# Designing a minibinder against an SCP2 domain-containing protein

Our target was an SCP2 domain-containing protein from Burkholderiales.

Target sequence: MDFETWMKFFGKSQDDADLKTALAAVGVKKIPKLDDDETFVQIELKGQGLELILTDEAILKEIEDQDLGEGPLIVSGVLAKLGKSQGRDLYTGALPSGITVAMSQAEMRKLLGKPQESDIDVDIWKKGGVEISVDYTKGGASLSALSVMLPNAL

Starting minibinder: RSVREYRRFIREIKREVYRLVILSGFGEFEKLKEAKASIQEKLREIRRLLRGGLSEESEEEIEELLDEIEEEVEELREEYREWKEREDEE

Here is the predicted structure of the unmutated complex.
């Protein structure tokens, strides 16, 4: 299952039957519970080079009269581990929006436009209702990681 | 500052820190995991203080925690930068 296919679960709860089937197919049988006062969990899709972010419903949707854990966790993000610094479990599938691992920072900025936020070897775009974040290898030579997240995912 | 402004501020800090950790592969770097955990604990304490309502005393405590977090975030950025430099040597 590629990055963009996992993105189709954005907004689905942890109880979604198709999500459970997709997770089981990659060896994930149980979604972790929130740690005390944490707002999201990370699910490593081992062997896939991917991680999912699931966020507490109240946090993601800004529901002030709902406590943490009262609602379900909601799929809110996907991260691809692309560069060697991410370890041995790297994602090799297709990336969304015409992005490729070999793209430099200059090529990414040509593709997606001026990032709304930048740091050393990091660019962040807010487009199409999502936040696209890229960490580059040294000097902006290629991609080390890519994430797409809903607002308030973290 | 109001409770709403503090909640927005700590949410932005959390977003910045977790983005650095999640995007950079810093999760494989043990020193980064420790810094993330330390910052998370302080953010949790700020949230507890905000739930108790703002007072002169709780606001002072929150500001002290924010100062400590800012120092830890800067250290985290420096370590990230040094780690990226070593990546080319490996």
């Amino acid at each position: 299952m590629d990055f963009e296919t996992w993105m189709k679960f954005f907004g689905k709860s942890q109880d979604d039957a198709d999500l459970k089937t997709a997770l089981a197919a990659v060896g994930v049988k149980k979604i972790p519970k929130l740690d005390d006062d944490e707002t999201f969990v990370q699910i490593e899709l081992k062997g896939q080079g991917l991680e999912l972010i699931l966020t507490d419903e109240a946090i993601l949707k800004e529901i002030e009269d709902q406590d943490l854990g009262e609602g379900p966790l909601i799929v809110s993000g996907v991260l691809a581990k692309l560069g060697k610094s991410q370890g041995r479990d790297l994602y090799t599938g297709a990336l969304p929006s015409g992005i490729t691992v070999a793209m430099s920072q200059a090529e990414m900025r040509k593709l997606l436009g001026k990032p709304q936020e930048s740091d050393i070897d990091v660019d962040i775009w807010k487009k199409g209702g999502v936040e696209i974040s890229v960490d580059y290898t040294k000097g902006g030579a290629s991609l080390s990681a890519l994430s797409v997240m809903l607002p308030n995912a973290l | 500052r109001s409770v709403r402004e503090y909640r927005r501020f700590i949410r932005e800090i959390k977003r910045e820190v977790y983005r650095l950790v999640i995007l950079s592969g810093f999760g494989e770097f043990e020193k980064l995991k420790e810094a993330k955990a330390s910052i998370q604990e302080k953010l949790r304490e700020i949230r507890r203080l905000l739930r108790g309502g703002l007072s002169e005393e709780s606001e002072e405590e929150i500001e002290e925690l924010l100062d400590e977090i800012e120092e830890e975030v800067e250290e985290l950025r420096e370590e990230y930068r040094e780690w990226k430099e070593r990546e080319d040597e490996e």

Every structure and binding outcome here came from prediction, and none was measured.

## E28Q/E85I

Predicted affinity for the E28Q/E85I variant stayed about the same. In the binder's loop, Gln28 only grazed the target's Gln86, as the glutamate had. On helix 3, Ile85 gave up a salt bridge to the target's Lys138, apparently at little cost. We kept the starting design as the incumbent.

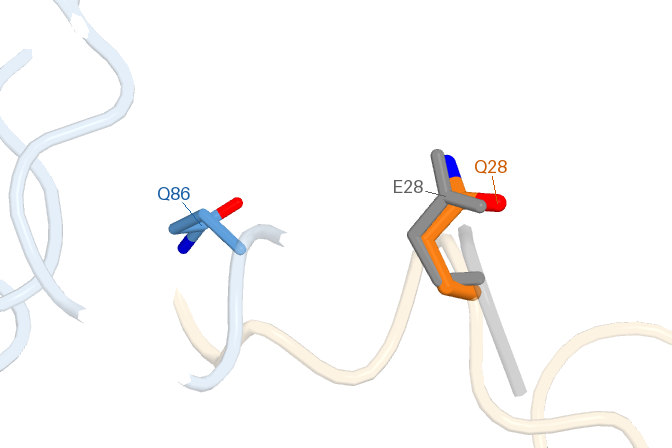
E28Q beside the target's Gln86, with the old side chain gray, the new one orange and target residues blue. The close-ups each come from a single predicted structure, whose polar contacts are dashed; the discussion ignores those that don't recur across predictions.

## R44P/E85S

Next came R44P/E85S, and this candidate was a looser predicted binder than the incumbent, with no reliable placement on the target. Arg44, on binder helix 2, had lain against the target's Asp37 and paired with Glu38. Proline lacks that charge and disrupts helices, making it the likelier culprit, though Ser85 also removed a salt-bridging side chain.

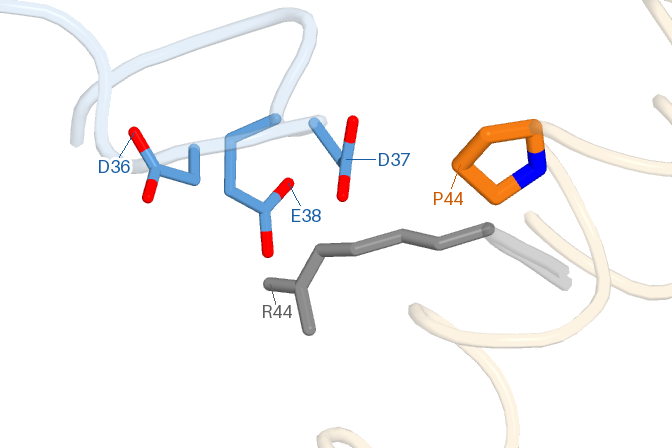
R44P with the target's Asp36, Asp37 and Glu38.

## E28H/R51E

For E28H/R51E, computed binding was roughly on par with the incumbent's. The binder's His28 found no lasting partner, and reversing the charge at position 51 broke a salt bridge to the target's Asp37. That bridge seemed dispensable here, but neither change was kept.

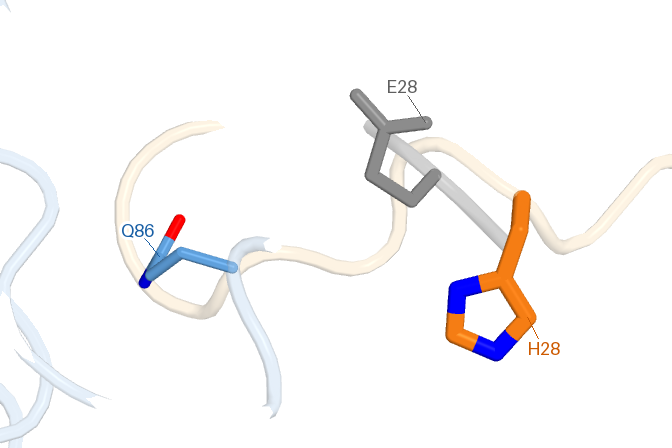
E28H near the target's Gln86.

## R15A/S24T

We then had R15A/S24T on helix 1, and the predicted outcome was essentially no change. The binder's Ala15 lost salt bridges to the target's Glu117 and Glu131, but also removed a positive charge near Lys126, which may have compensated. Thr24 traded a backbone hydrogen bond with the target's Gln86 for contact with Asp135. The incumbent stayed.

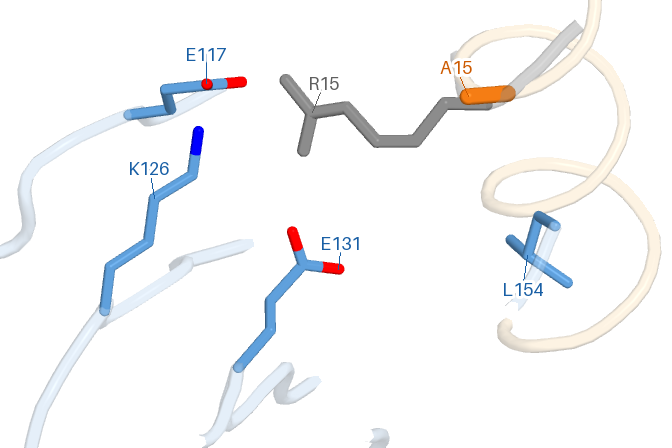
R15A with the target's Glu117, Lys126, Glu131 and Leu154.

## K14Y/R19I

Following K14Y/R19I, the modelled complex was more stable. On binder helix 1, Lys14 had formed a salt bridge with the target's Glu38; tyrosine hydrogen-bonded to it instead and stayed against Phe40. Ile19 surrendered a salt bridge to the target's Glu117 but covered Val122 as well as Ile124. Those nonpolar strand residues plausibly suited uncharged partners better. We carried both changes forward.

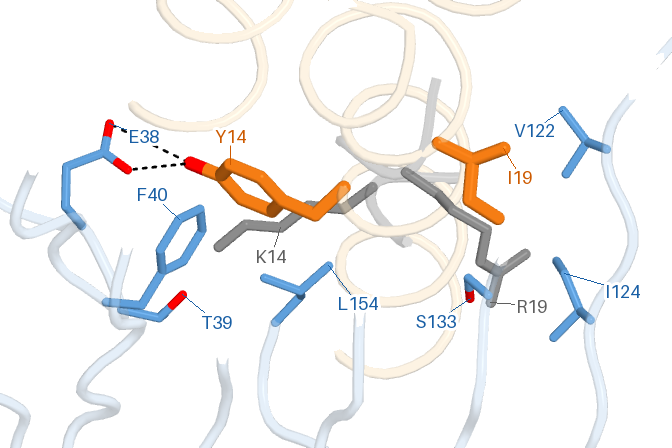
K14Y/R19I with target residues including Glu38, Phe40, Val122 and Ile124.

## Y18F/S24T

With Y18F/S24T, predicted affinity held about level. Without its hydroxyl, the binder's ring at 18 reached the target's Phe40 and Ile53 as well as Met149 and Leu154. Thr24 made a backbone hydrogen bond to the target's Gln86 and rested against Asp135. These added contacts brought no clear gain, and the incumbent stood.

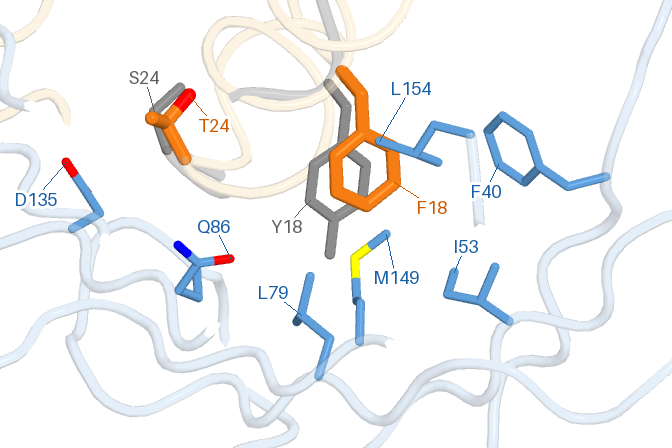
Y18F/S24T with target residues including Phe40, Ile53, Gln86 and Asp135.

## R11Q/R44K

The R11Q/R44K candidate was predicted to bind about as tightly as the incumbent. On helix 1, Gln11 exchanged arginine's links to the target's Glu62 and Asn152 for a hydrogen bond to the Leu154 backbone. The binder's Lys44 preserved both the positive charge and the salt bridge to the target's Glu38. We kept neither change.

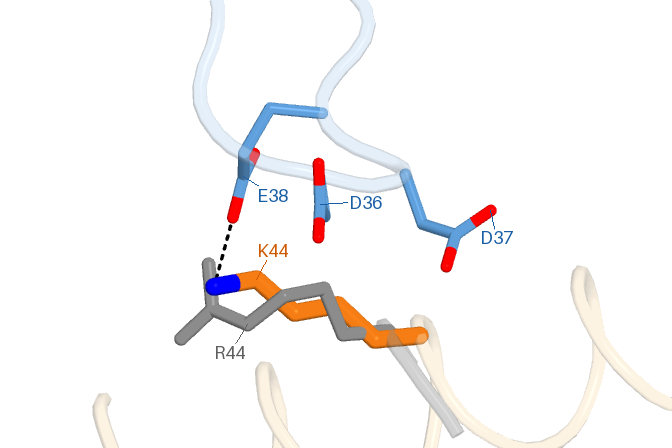
R44K with the target's Asp36, Asp37 and Glu38.

## R8Y/E28R/R44K/R47N

With R8Y/E28R/R44K/R47N, computed binding was stronger than the incumbent's. The binder's Arg28 hydrogen-bonded to the backbone of the target's Ser85 and lay along Gln86 and Gly87, where glutamate had hardly reached. Asn47 retained the hydrogen bond to the target's Asp37 backbone, Lys44 lost its bridge to Glu38, and Tyr8 had no regular partner. Arg28 offered a plausible explanation, but it was not tested alone. This became the incumbent.

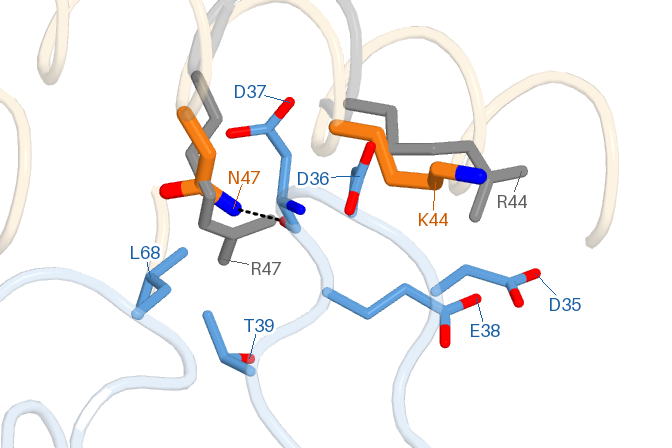
R44K/R47N with target residues including Asp35, Asp37, Glu38 and Thr39.

## R28N/N47L

Then came R28N/N47L, and the predicted result was a decline. The binder's shorter Asn28 only brushed the target's Ser85. Leu47 still touched the target's Asp37, but its hydrocarbon side chain could not hydrogen-bond to the backbone. Either loss might have mattered, and we kept the incumbent.

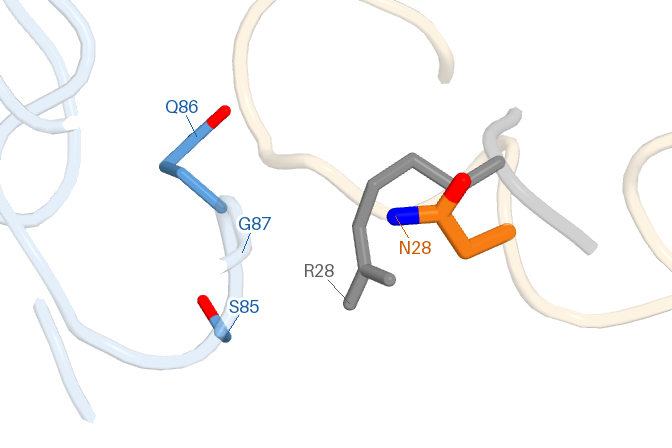
R28N with the target's Ser85, Gln86 and Gly87.

## R48K/E85R/E87I

After R48K/E85R/E87I, the modelled complex was about equally stable. The binder's Lys48 sat against the target's Asp37 as arginine had. On helix 3, Arg85 lost a marginal contact with the target's Lys138, and Ile87 loosened the contact with Ser85. These positions seemed tolerant, and the incumbent remained.

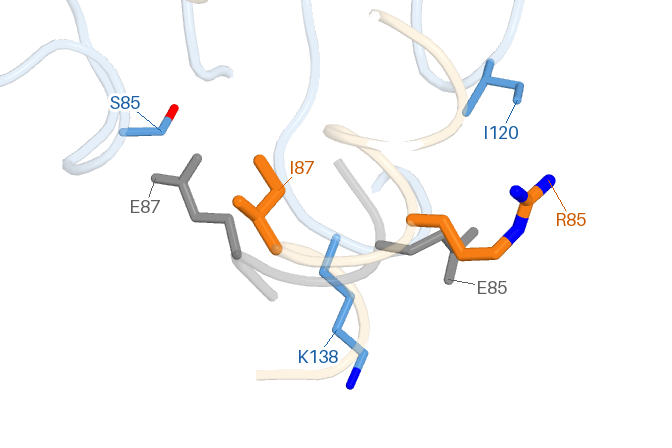
E85R/E87I with the target's Ser85, Ile120 and Lys138.

## Y14E/Y18F/I19S

Predicted affinity for Y14E/Y18F/I19S fell sharply, and the binder shifted on the target. Its Glu14 abandoned the target's Phe40 and Leu154, Ser19 left Val122 and Ile124, and Phe18 moved off Leu79 and Met149. Since Y18F had been tolerated before, the likelier cause was putting a charge and a small polar group against nonpolar surface. We discarded this candidate.

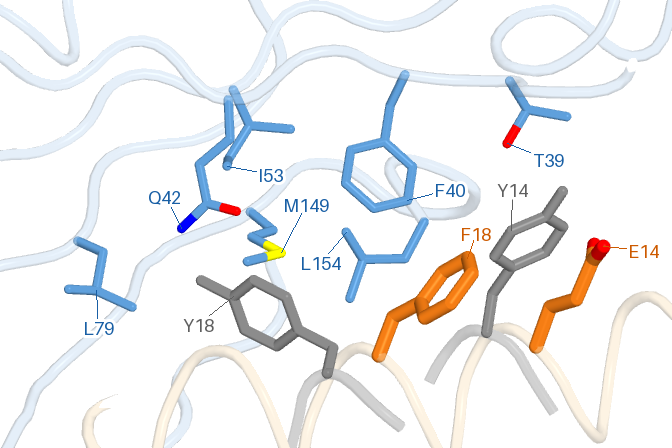
Y14E/Y18F with target residues including Phe40, Leu79, Met149 and Leu154.

## Y18F/I22V

The Y18F/I22V candidate was a tighter predicted binder than the incumbent. The binder's Phe18 added the target's Ile53 to its contacts with Leu79, Met149 and Leu154, while the smaller Val22 stayed against Gln42. Y18F had brought no gain alongside S24T, so the benefit may have depended on Val22, one helical turn away, or on the intervening changes. Both went forward.

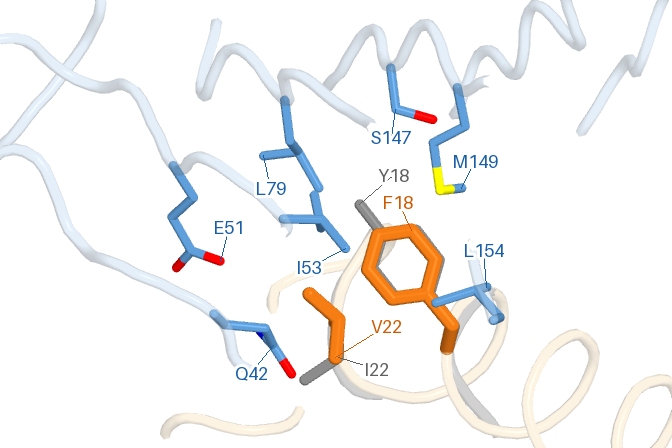
Y18F/I22V with target residues including Gln42, Ile53, Leu79, Met149 and Leu154.

## F18I/K44H/R51K/K84R

For F18I/K44H/R51K/K84R, computed binding was far weaker than the incumbent's, and no trustworthy arrangement emerged. The binder's Phe18 had covered the nonpolar patch, Lys44 and Arg51 had met the target's acidic loop, and Lys84 had held its Asp135 and Tyr136 backbone. Losing the aromatic ring may have hurt, but we could not separate the causes. The incumbent stayed.

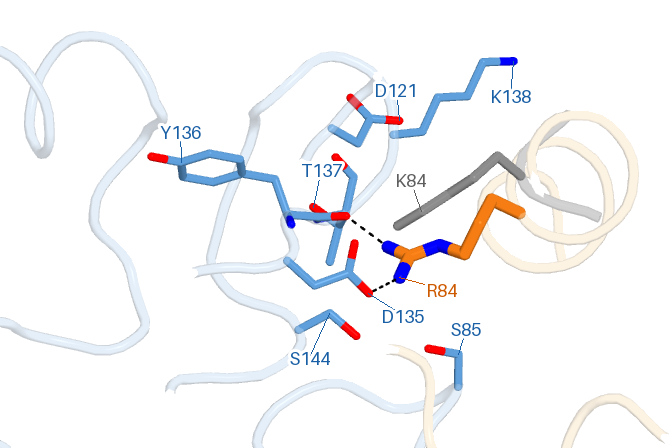
K84R with target residues including Asp121, Asp135 and Tyr136.

## G27D/Y80H/E90Q

We moved to G27D/Y80H/E90Q, and the predicted outcome was an improvement. The binder's Asp27 brought a like charge near the target's Glu51, His80 lost tyrosine's hydrogen bonds to the target's Asp135 and Ile120 backbone, and Gln90 remained unengaged. The binder's Glu87 did gain a hydrogen bond to the target's Ser85, but the contacts did not really explain the result. All three changes were kept.

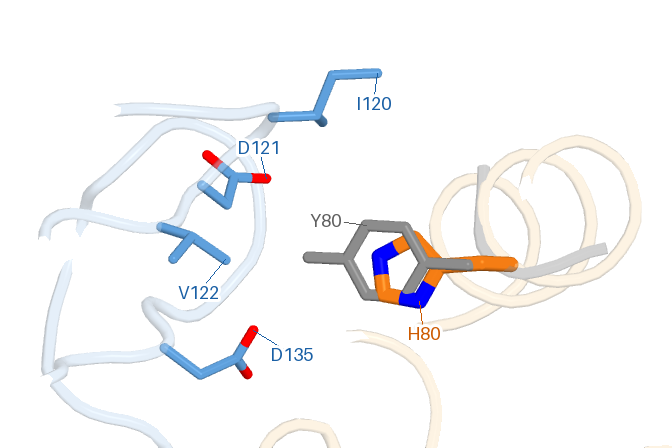
Y80H with the target's Ile120, Asp121, Val122 and Asp135.

## N47L/R51K

Following N47L/R51K, the modelled complex was less stable. The binder's Leu47 again lacked the hydrogen bond to the target's Asp37 backbone, while Lys51 moved its salt bridge from Asp37 to Asp36. Leucine had now appeared in two weaker candidates, suggesting that position 47 preferred a hydrogen-bond donor. We retained the incumbent.

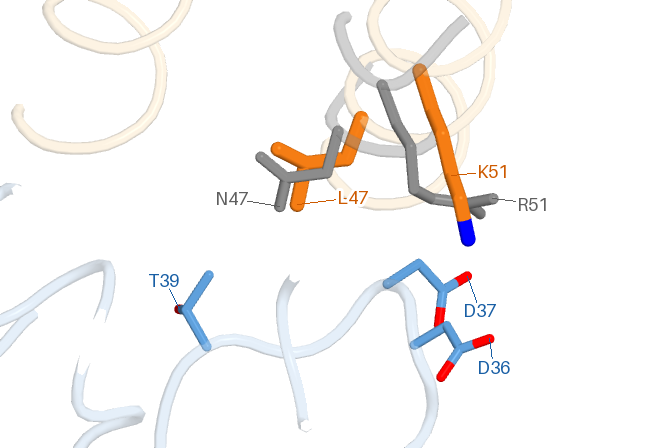
N47L/R51K with the target's Asp36, Asp37 and Thr39.

## I19V/D27P/R28Y/R48I

Predicted affinity for I19V/D27P/R28Y/R48I dropped steeply. The binder's shorter Val19 kept the target's Val122 but lost Ile124. Pro27 and Tyr28 made no lasting contact, forfeiting arginine's hold on the target's Ser85 to Gly87, and Ile48 left Asp37. The damage could have come from any of these sites, and the incumbent stood.

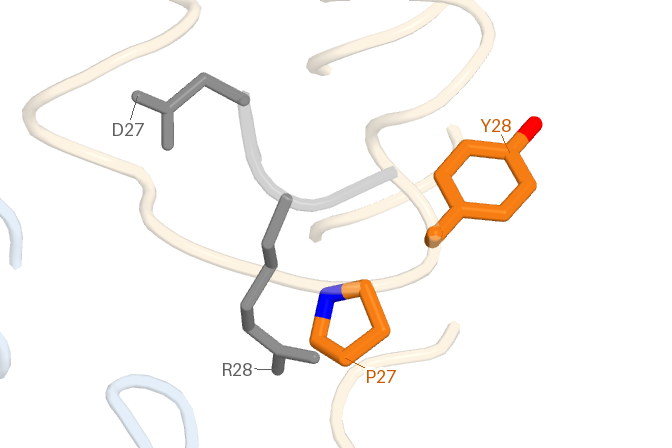
D27P/R28Y, with the old binder laid onto the new pose and no target residue close enough to draw.

## What the predictions favored

The best design was the G27D/Y80H/E90Q candidate, which also carried K14Y/R19I, R8Y/E28R/R44K/R47N and Y18F/I22V. It was predicted to bind far better than the start, with a confidently modelled interface.

Its sequence: RSVREYRYFIREIYREVFILVVLSGFDRFEKLKEAKASIQEKLKEINRLLRGGLSEESEEEIEELLDEIEEEVEELREEHREWKEREDEQ

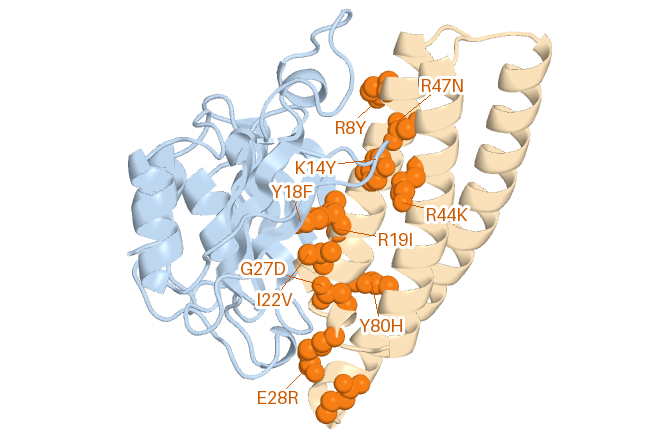
The final complex, with the target pale blue, the binder pale orange and side chains that differ from the start as orange spheres.

So what did this target want? Because changes came in groups, these preferences are inferences. Above all, the predictions favored a largely nonpolar face on binder helix 1: an aromatic ring at 14 against the target's Phe40 and Leu154, phenylalanine at 18 over Ile53, Leu79 and Met149, isoleucine at 19 spanning Val122 and Ile124, and a compact valine at 22 beside Gln42.

Around that core, they favored polar anchors. The binder's Arg28 reached the target's Ser85 backbone, while a donor at 47 and positive side chains at 44 and 48 met the acidic loop from Asp35 to Glu38. The binder's Lys84 held the target's Asp135 in both the starting and final designs. Salt bridges from binder positions 11, 15, 51 and 85 appeared more negotiable.

The predictions argued against a negative charge at binder position 14, shorter side chains at 18 and 19, replacing Arg28 with asparagine or tyrosine, leucine at 47, and proline within helix 2.